# Nanobody replacements at a site on steroid delta-isomerase

This site on an actinomycete steroid delta-isomerase posed a mixed chemical problem: a binder had to cover aliphatic and aromatic side chains while accommodating the acids and polar groups among them. All structures here were modeled, so every effect on binding is a prediction, not a measurement.

Target sequence: MTVTREQVLAVVQSYCDLLTSGTAAQIADLYADDATVEDPLGADVLKGREAIQGFYATIEPLDRHGELKLVRATNNEAAFNFELTIKHANGGMVIAPIDVMTFDDNGKITSMRAFWTQDDIKQL

Starting nanobody: QLQLVESGGGLVQAGGSMRLSCAASGSGYGYTMGWHRQAPGKQRELVAAIFAGEIKYDDSVKGRFTISRDNTKNTVYLQMNSLKVEDTAVYYCARQKVYDPDKIYWGQGTQVTVSS

Backbone model:
């Protein structure tokens, strides 16, 4: 069985929704057990559940909102742009990455590469 | 509580080299790390910063200074070559959360003195 484009799009939307209100464990559950994350490109590549969940734990306590802006997908890959808005006491920021994901036949993310630099952050 | 421990400062002749180190406690995820310096009577200024694969240098040190990072030891380095008398300053390690820029953590500073 092969993952469908519809399943891939649903996972991408779920990822963005969990960036708003999900736990690090919920986000990590979207990933295959041996998946990789490079976020942003040039960071050390994170491998496996513990590292990936630890990464998302850094944003879990923040006042955050994720919004999918544009997605293109095949049966087993997607590229998408989203905005992550983070509010804090002295204002906030919007980060607008482009992510590229690959998927296994069960619809789990096998790799994620995020394209952004600090110049892609807007201060509020 | 996050702690930053600098080492490697001292006296060096102009044209010489020196390497600074900064070890950080705690998780390194989501932080920019870097070096700032403050010469007598001047404001503290950015020297170099590293976030993931993105590196930024002040124009006055480009080609002479190199910042690098060992995430396994949670340590950032500043290799300073072709040192000039103008590089004399207290050098501070800094760590800043990308997602909360008001949270800057400073080291105690290490003196670098370049003599002619």
């Amino acid at each position: 069985m092969t993952v469908t484009r519809e399943q891939v799009l649903a996972v991408v939307q779920s990822y963005c929704d969990l960036l708003t209100s999900g736990t690090a464990a919920q986000i990590a559950d979207l990933y295959a057990d041996d998946a990789t994350v490079e976020d942003p490109l040039g960071a050390d590549v994170l491998k496996g559940r513990e590292a990936i969940q630890g990464f998302y734990a850094t944003i879990e306590p923040l006042d955050r909102h994720g919004e999918l802006k544009l997605v293109r997908a095949t049966n087993n890959e997607a590229a998408f742009n989203f905005e992550l808005t983070i509010k804090h006491a002295n204002g906030g920021m919007v980060i607008a990455p482009i992510d590229v994901m690959t998927f296994d036949d069960n619809g789990k993310i096998t790799s994620m590469r995020a394209f952004w630099t600090q110049d892609d952050i807007k201060q509020l | 509580q996050l702690q930053l421990v600098e080492s490697g400062g001292g006296l060096v002749q102009a044209g010489g080299s020196m390497r600074l180190s900064c070890a950080a406690s705690g998780s390194g995820y989501g932080y920019t790390m870097g070096w700032h310096r403050q010469a007598p009577g001047k404001q503290r200024e950015l020297v170099a910063a590293i976030f993931a694969g993105e590196i930024k240098y002040d124009d006055s040190v480009k080609g002479r200074f190199t910042i690098s990072r060992d995430n396994t030891k949670n340590t950032v380095y500043l290799q300073m070559n072709s040192l000039k008398v103008e590089d004399t300053a207290v050098y501070y390690c800094a760590r800043q959360k990308v997602y909360d820029p008001d949270k800057i953590y400073w080291g105690q500073g290490t003196q670098v003195t370049v003599s002619s």

Numbering is sequential along each chain and follows no antibody scheme. Every replacement was made in the baseline, the best nanobody at that point.

1. F51S replaced a CDR2 phenylalanine that lay against target P40, W116 and Q118. Predicted affinity was far lower, and the replacement was dropped. No reliable pose emerged, probably because serine could not cover the proline and tryptophan surfaces.

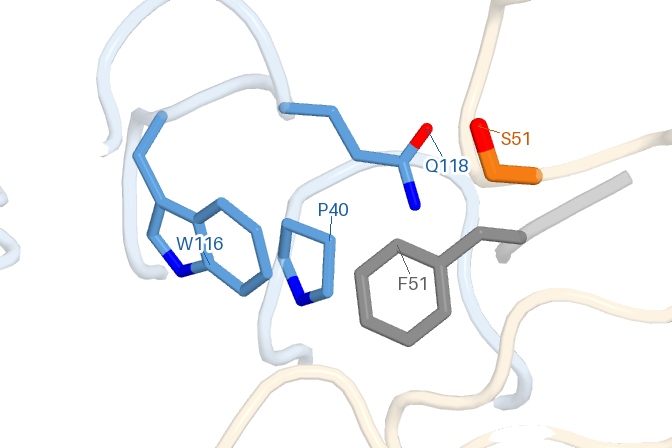
F51S near target P40, W116 and Q118, with the old side chain gray, the new one orange and target residues blue. These views use one predicted model apiece and draw its polar contacts as dashes; the text goes by what most predictions agree on, which may be fewer bonds.

2. Y99H changed a CDR3 tyrosine seated among target I59, L62, I86 and I95. Computed binding went down sharply, leaving the baseline unchanged. The variant could not be placed confidently; a smaller, more polar ring likely suited this aliphatic pocket poorly.

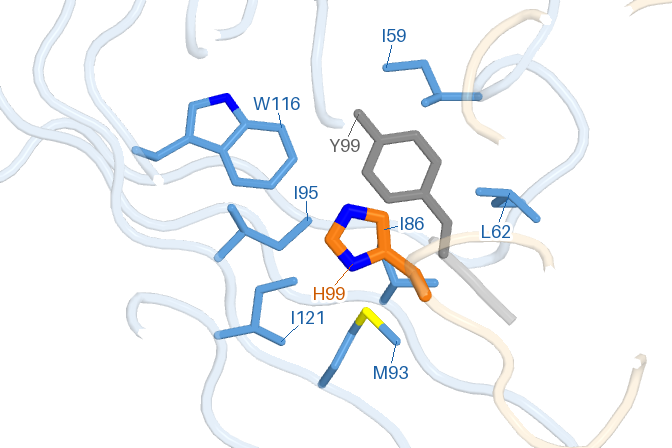
Y99H, laid onto the earlier pose, among target I59, L62, I86 and I95.

3. E54L replaced a CDR2 glutamate that touched target Q118 and hydrogen-bonded to its backbone. A large predicted loss followed, so glutamate stayed. The pose was uncertain, but leucine's inability to accept that bond offered a plausible reason.

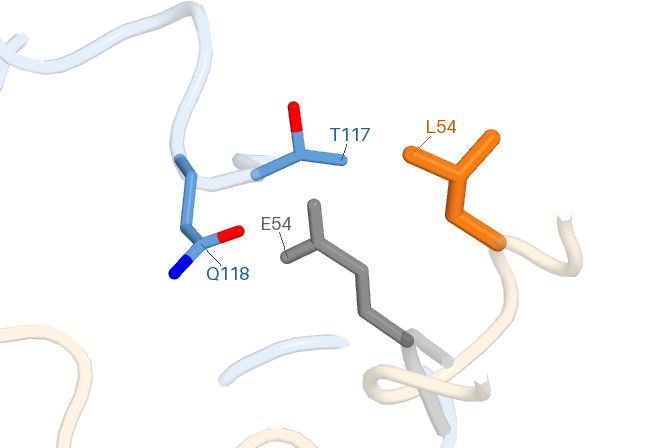
E54L beside target T117 and Q118.

4. G53R+K97H changed a CDR2 glycine that grazed target G42 and a CDR3 lysine without a steady partner. Predicted affinity increased, and the pair entered the baseline. R53 rested on target G42, H97 hydrogen-bonded to the backbone of target T58, and the binder's Y99 backbone gained a bond to target H88. The added bonds may have helped, although neither replacement was tested alone.

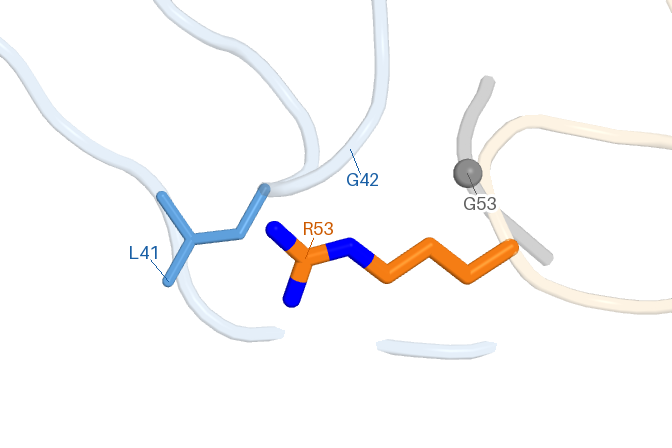
G53R beside target L41 and G42.

5. M33T+R53G altered a CDR1 methionine with no steady contact and removed the arginine on target G42. Computed binding held about level, and the baseline stood. T33 found no partner and G53 only brushed G42, while binder Y29 gained target D39 and A43. This suggested that arginine was dispensable and H97 had mattered more in round 4.

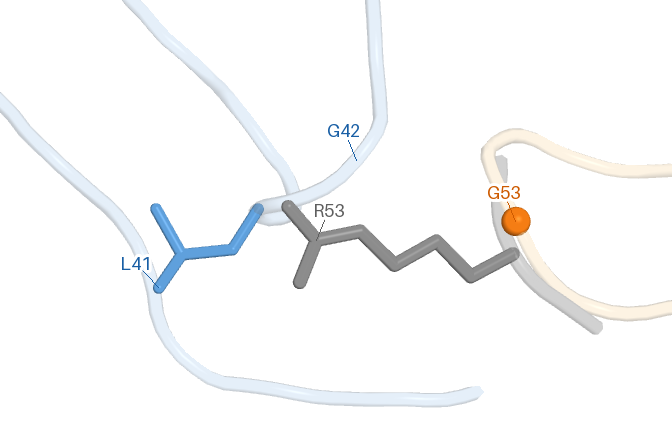
R53G beside target L41 and G42.

6. F51E+A52V replaced the ring on target P40, W116 and Q118 and the adjacent alanine on target G42 and A43. The variant was predicted to bind far worse and was discarded. It had no dependable pose. Charge on a nonpolar patch, crowding by valine, or both could have been responsible.

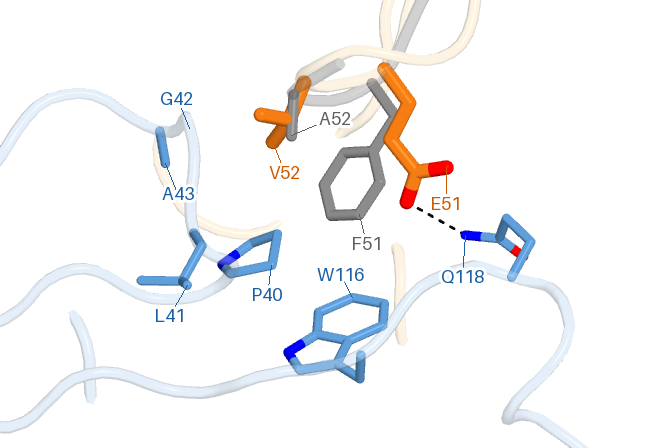
F51E+A52V near target P40, G42, A43, W116 and Q118.

7. Q96K+Y99F changed a CDR3 glutamine lacking steady contacts and the tyrosine against target I59, I86 and I95. Predicted affinity was higher, and both were carried forward. K96 made no lasting contact, whereas F99 touched target I86, M93, I95 and W116 and kept its backbone bond to H88. Shedding the hydroxyl plausibly suited this hydrophobic pocket, though K96 may also have contributed.

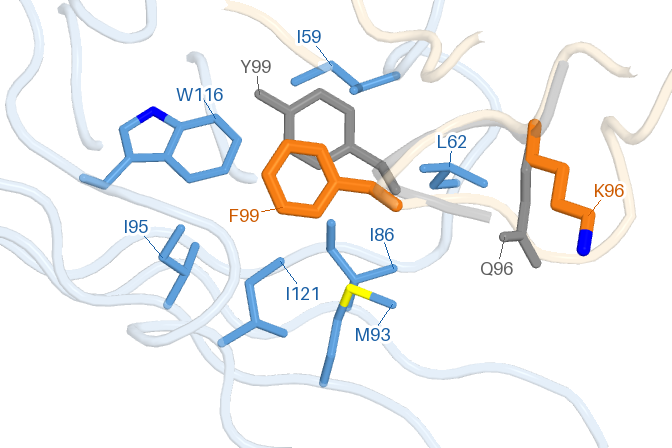
Q96K+Y99F with target I59, I86, M93, I95 and W116.

8. H97Y+V98F enlarged two CDR3 residues, the histidine bonded to target T58 and the valine on target W116. Computed binding went down, and neither was kept. Y97 bonded to the T58 backbone and reached target L62, while F98 added target Q118 and I121. However, binder F51 lost Q118 and binder F99 lost W116, suggesting that the larger rings displaced their neighbors.

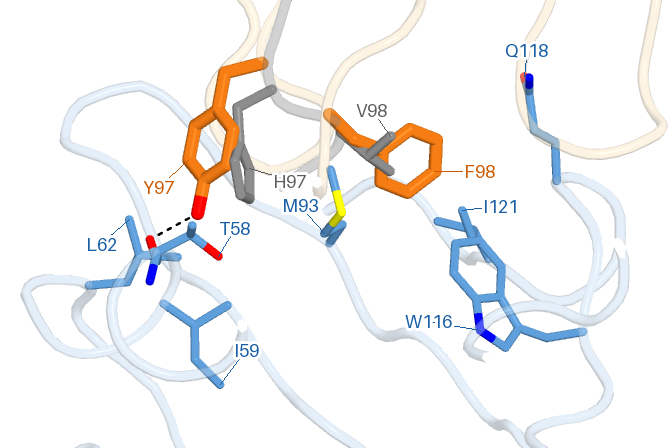
H97Y+V98F near target T58, L62, W116, Q118 and I121.

9. Y31H+A52M changed a CDR1 tyrosine without steady contacts and the alanine against target G42 and A43. Predicted affinity decreased steeply, and the baseline was retained. No trustworthy pose was available. As in round 6, position 52 may have lacked room, but both tests included a second replacement.

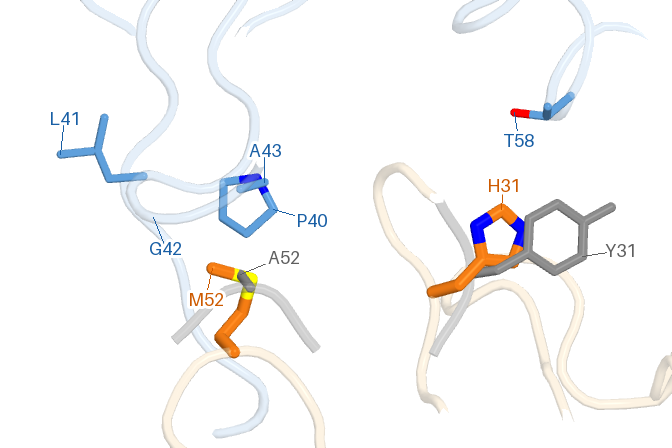
Y31H+A52M near target P40, G42, A43 and T58.

10. T32Y+H97Q replaced a CDR1 threonine that skimmed target Q118 and the histidine bonded to target T58. The pair brought a predicted loss and was set aside. Y32 had no steady partner, Q97 scarcely reached T58, and the pose shifted, with binder Y31 taking target P40 and W116 from F51. That rearrangement or the missing bond may have accounted for the loss.

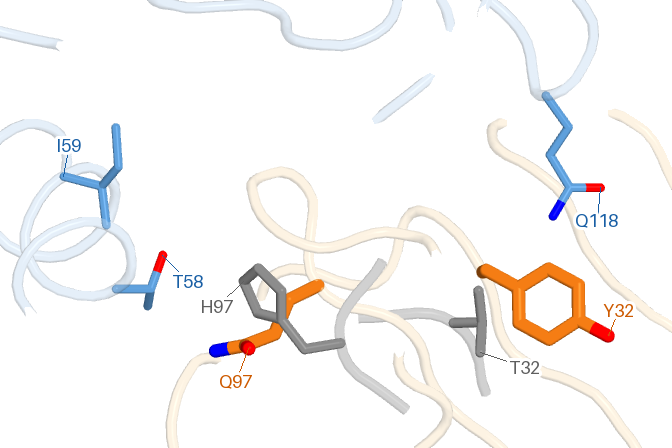
T32Y+H97Q with target T58, I59 and Q118.

11. F51H+V98W changed the phenylalanine on target P40, W116 and Q118 and the valine that shared W116. The variant was predicted to bind worse, so the baseline remained. H51 gave up P40, W98 spread across target D39, P40 and W116, and binder H97 lost target T58. The added bulk apparently did not compensate for the contacts surrendered.

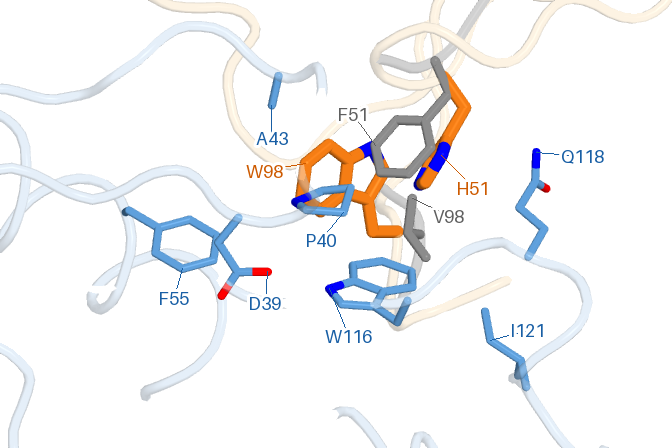
F51H+V98W near target D39, P40, W116 and Q118.

12. R53K+F99Y exchanged the arginine on target G42 and the phenylalanine among target I86, M93, I95 and W116. Predicted affinity was lower, and both were rejected. K53 still touched G42, but Y99 traded M93 and W116 for target I59, and binder H97 lost its bond to T58. Together with round 7, this pointed to a pocket that preferred a ring without a hydroxyl.

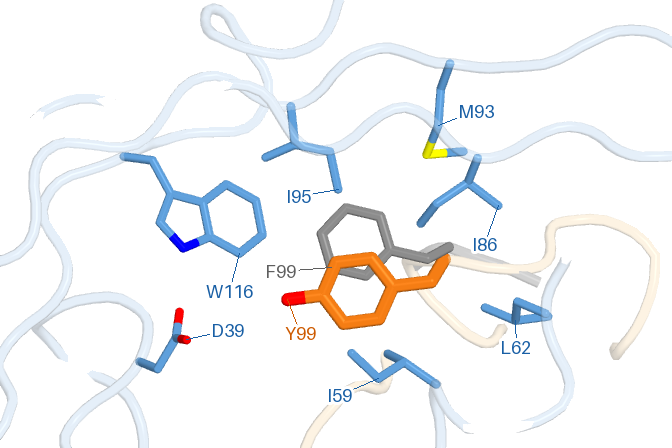
F99Y among target I59, I86, M93, I95 and W116.

13. Y29M+H97Q replaced a CDR1 tyrosine on target L46, A51 and F55 and the histidine bonded to target T58. Predicted affinity was essentially unchanged, and the pair was not adopted. Q97 had no steady contact, but M29 lay against target F55, Y56 and I59 and bonded to T58 through its own backbone. These contacts may have offset the loss of histidine.

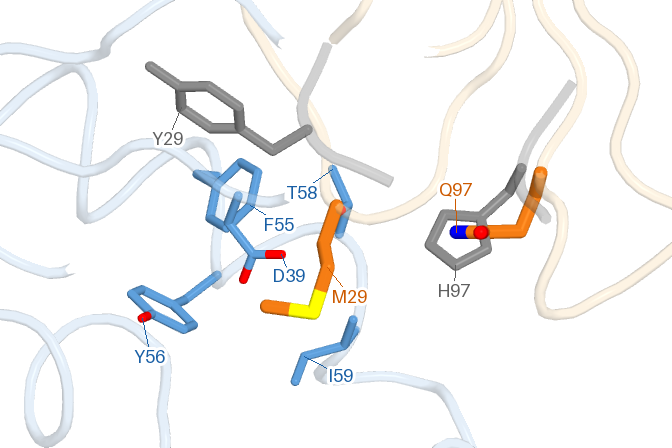
Y29M+H97Q, with the old binder laid onto the new pose, near target F55, Y56, T58 and I59.

14. P101V changed a CDR3 proline resting on target H88. Computed binding stayed about the same, and proline was retained. Valine also touched H88, suggesting that either compact nonpolar side chain served here.

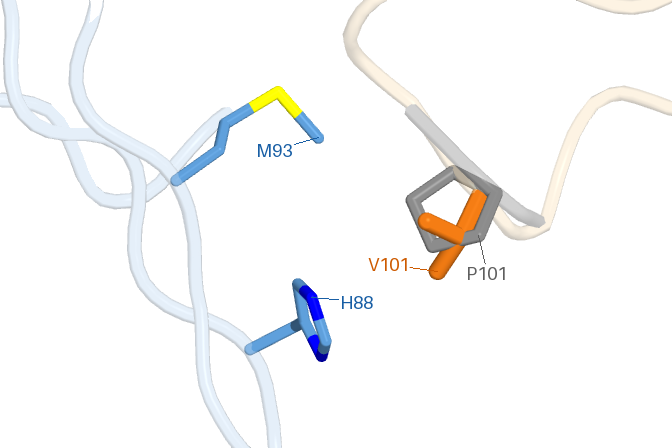
P101V beside target H88 and M93.

15. G30N added a side chain to a CDR1 glycine that lightly touched target F55. Computed binding went up, making this the baseline. N30 hydrogen-bonded to target T58, binder H97 switched its bond to the T58 backbone, and framework N71 lost target D44. Engaging both the hydroxyl and the backbone of T58 probably explained the gain.

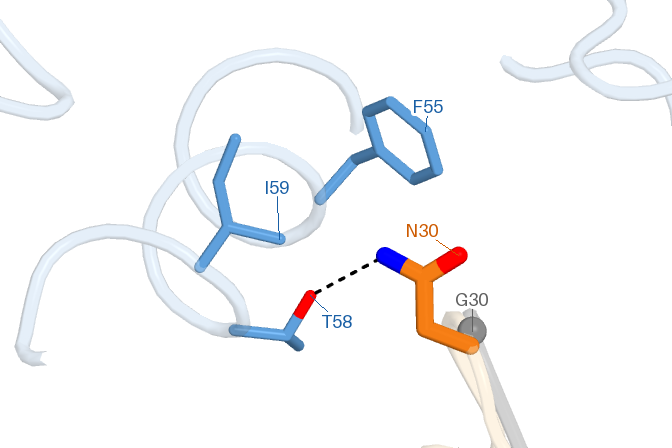
G30N near target F55, T58 and I59.

16. E54T shortened the glutamate that touched target T117 and Q118 and bonded to the Q118 backbone. Predicted affinity decreased, and the replacement was dropped. T54 made only marginal contact with T117. Although polar, threonine was presumably too short to reach the backbone, consistent with round 3 in implicating that bond.

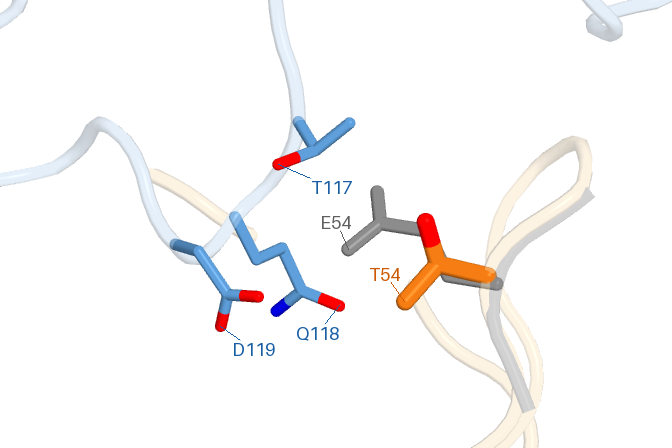
E54T beside target T117, Q118 and D119.

The best design was the baseline from round 15, carrying G30N+G53R+Q96K+K97H+Y99F. It was predicted to bind far better than the start, with moderate confidence in the modeled interface.

Final nanobody: QLQLVESGGGLVQAGGSMRLSCAASGSGYNYTMGWHRQAPGKQRELVAAIFAREIKYDDSVKGRFTISRDNTKNTVYLQMNSLKVEDTAVYYCARKHVFDPDKIYWGQGTQVTVSS

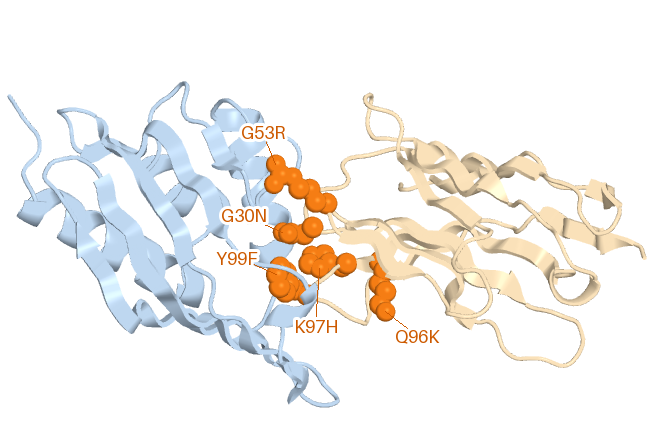
The final complex, with the target pale blue, the binder pale orange and side chains that differ from the start as orange spheres.

Overall, the predictions favored two hydrophobic anchors: binder F51 against target P40 and W116, and binder F99 among target I86, M93, I95 and W116. Around them, they favored polar side chains able to reach specific partners, with E54 bonding to the target's Q118 backbone and N30 and H97 to its T58. Small residues appeared preferable at binder positions 52 and 98, although that evidence came only from paired replacements, while positions 53 and 101 seemed more tolerant. The predictions argued against small or polar substitutes at 51, a more polar ring at 99, a short or nonpolar side chain at 54, and extra bulk that gained contacts at its neighbors' expense.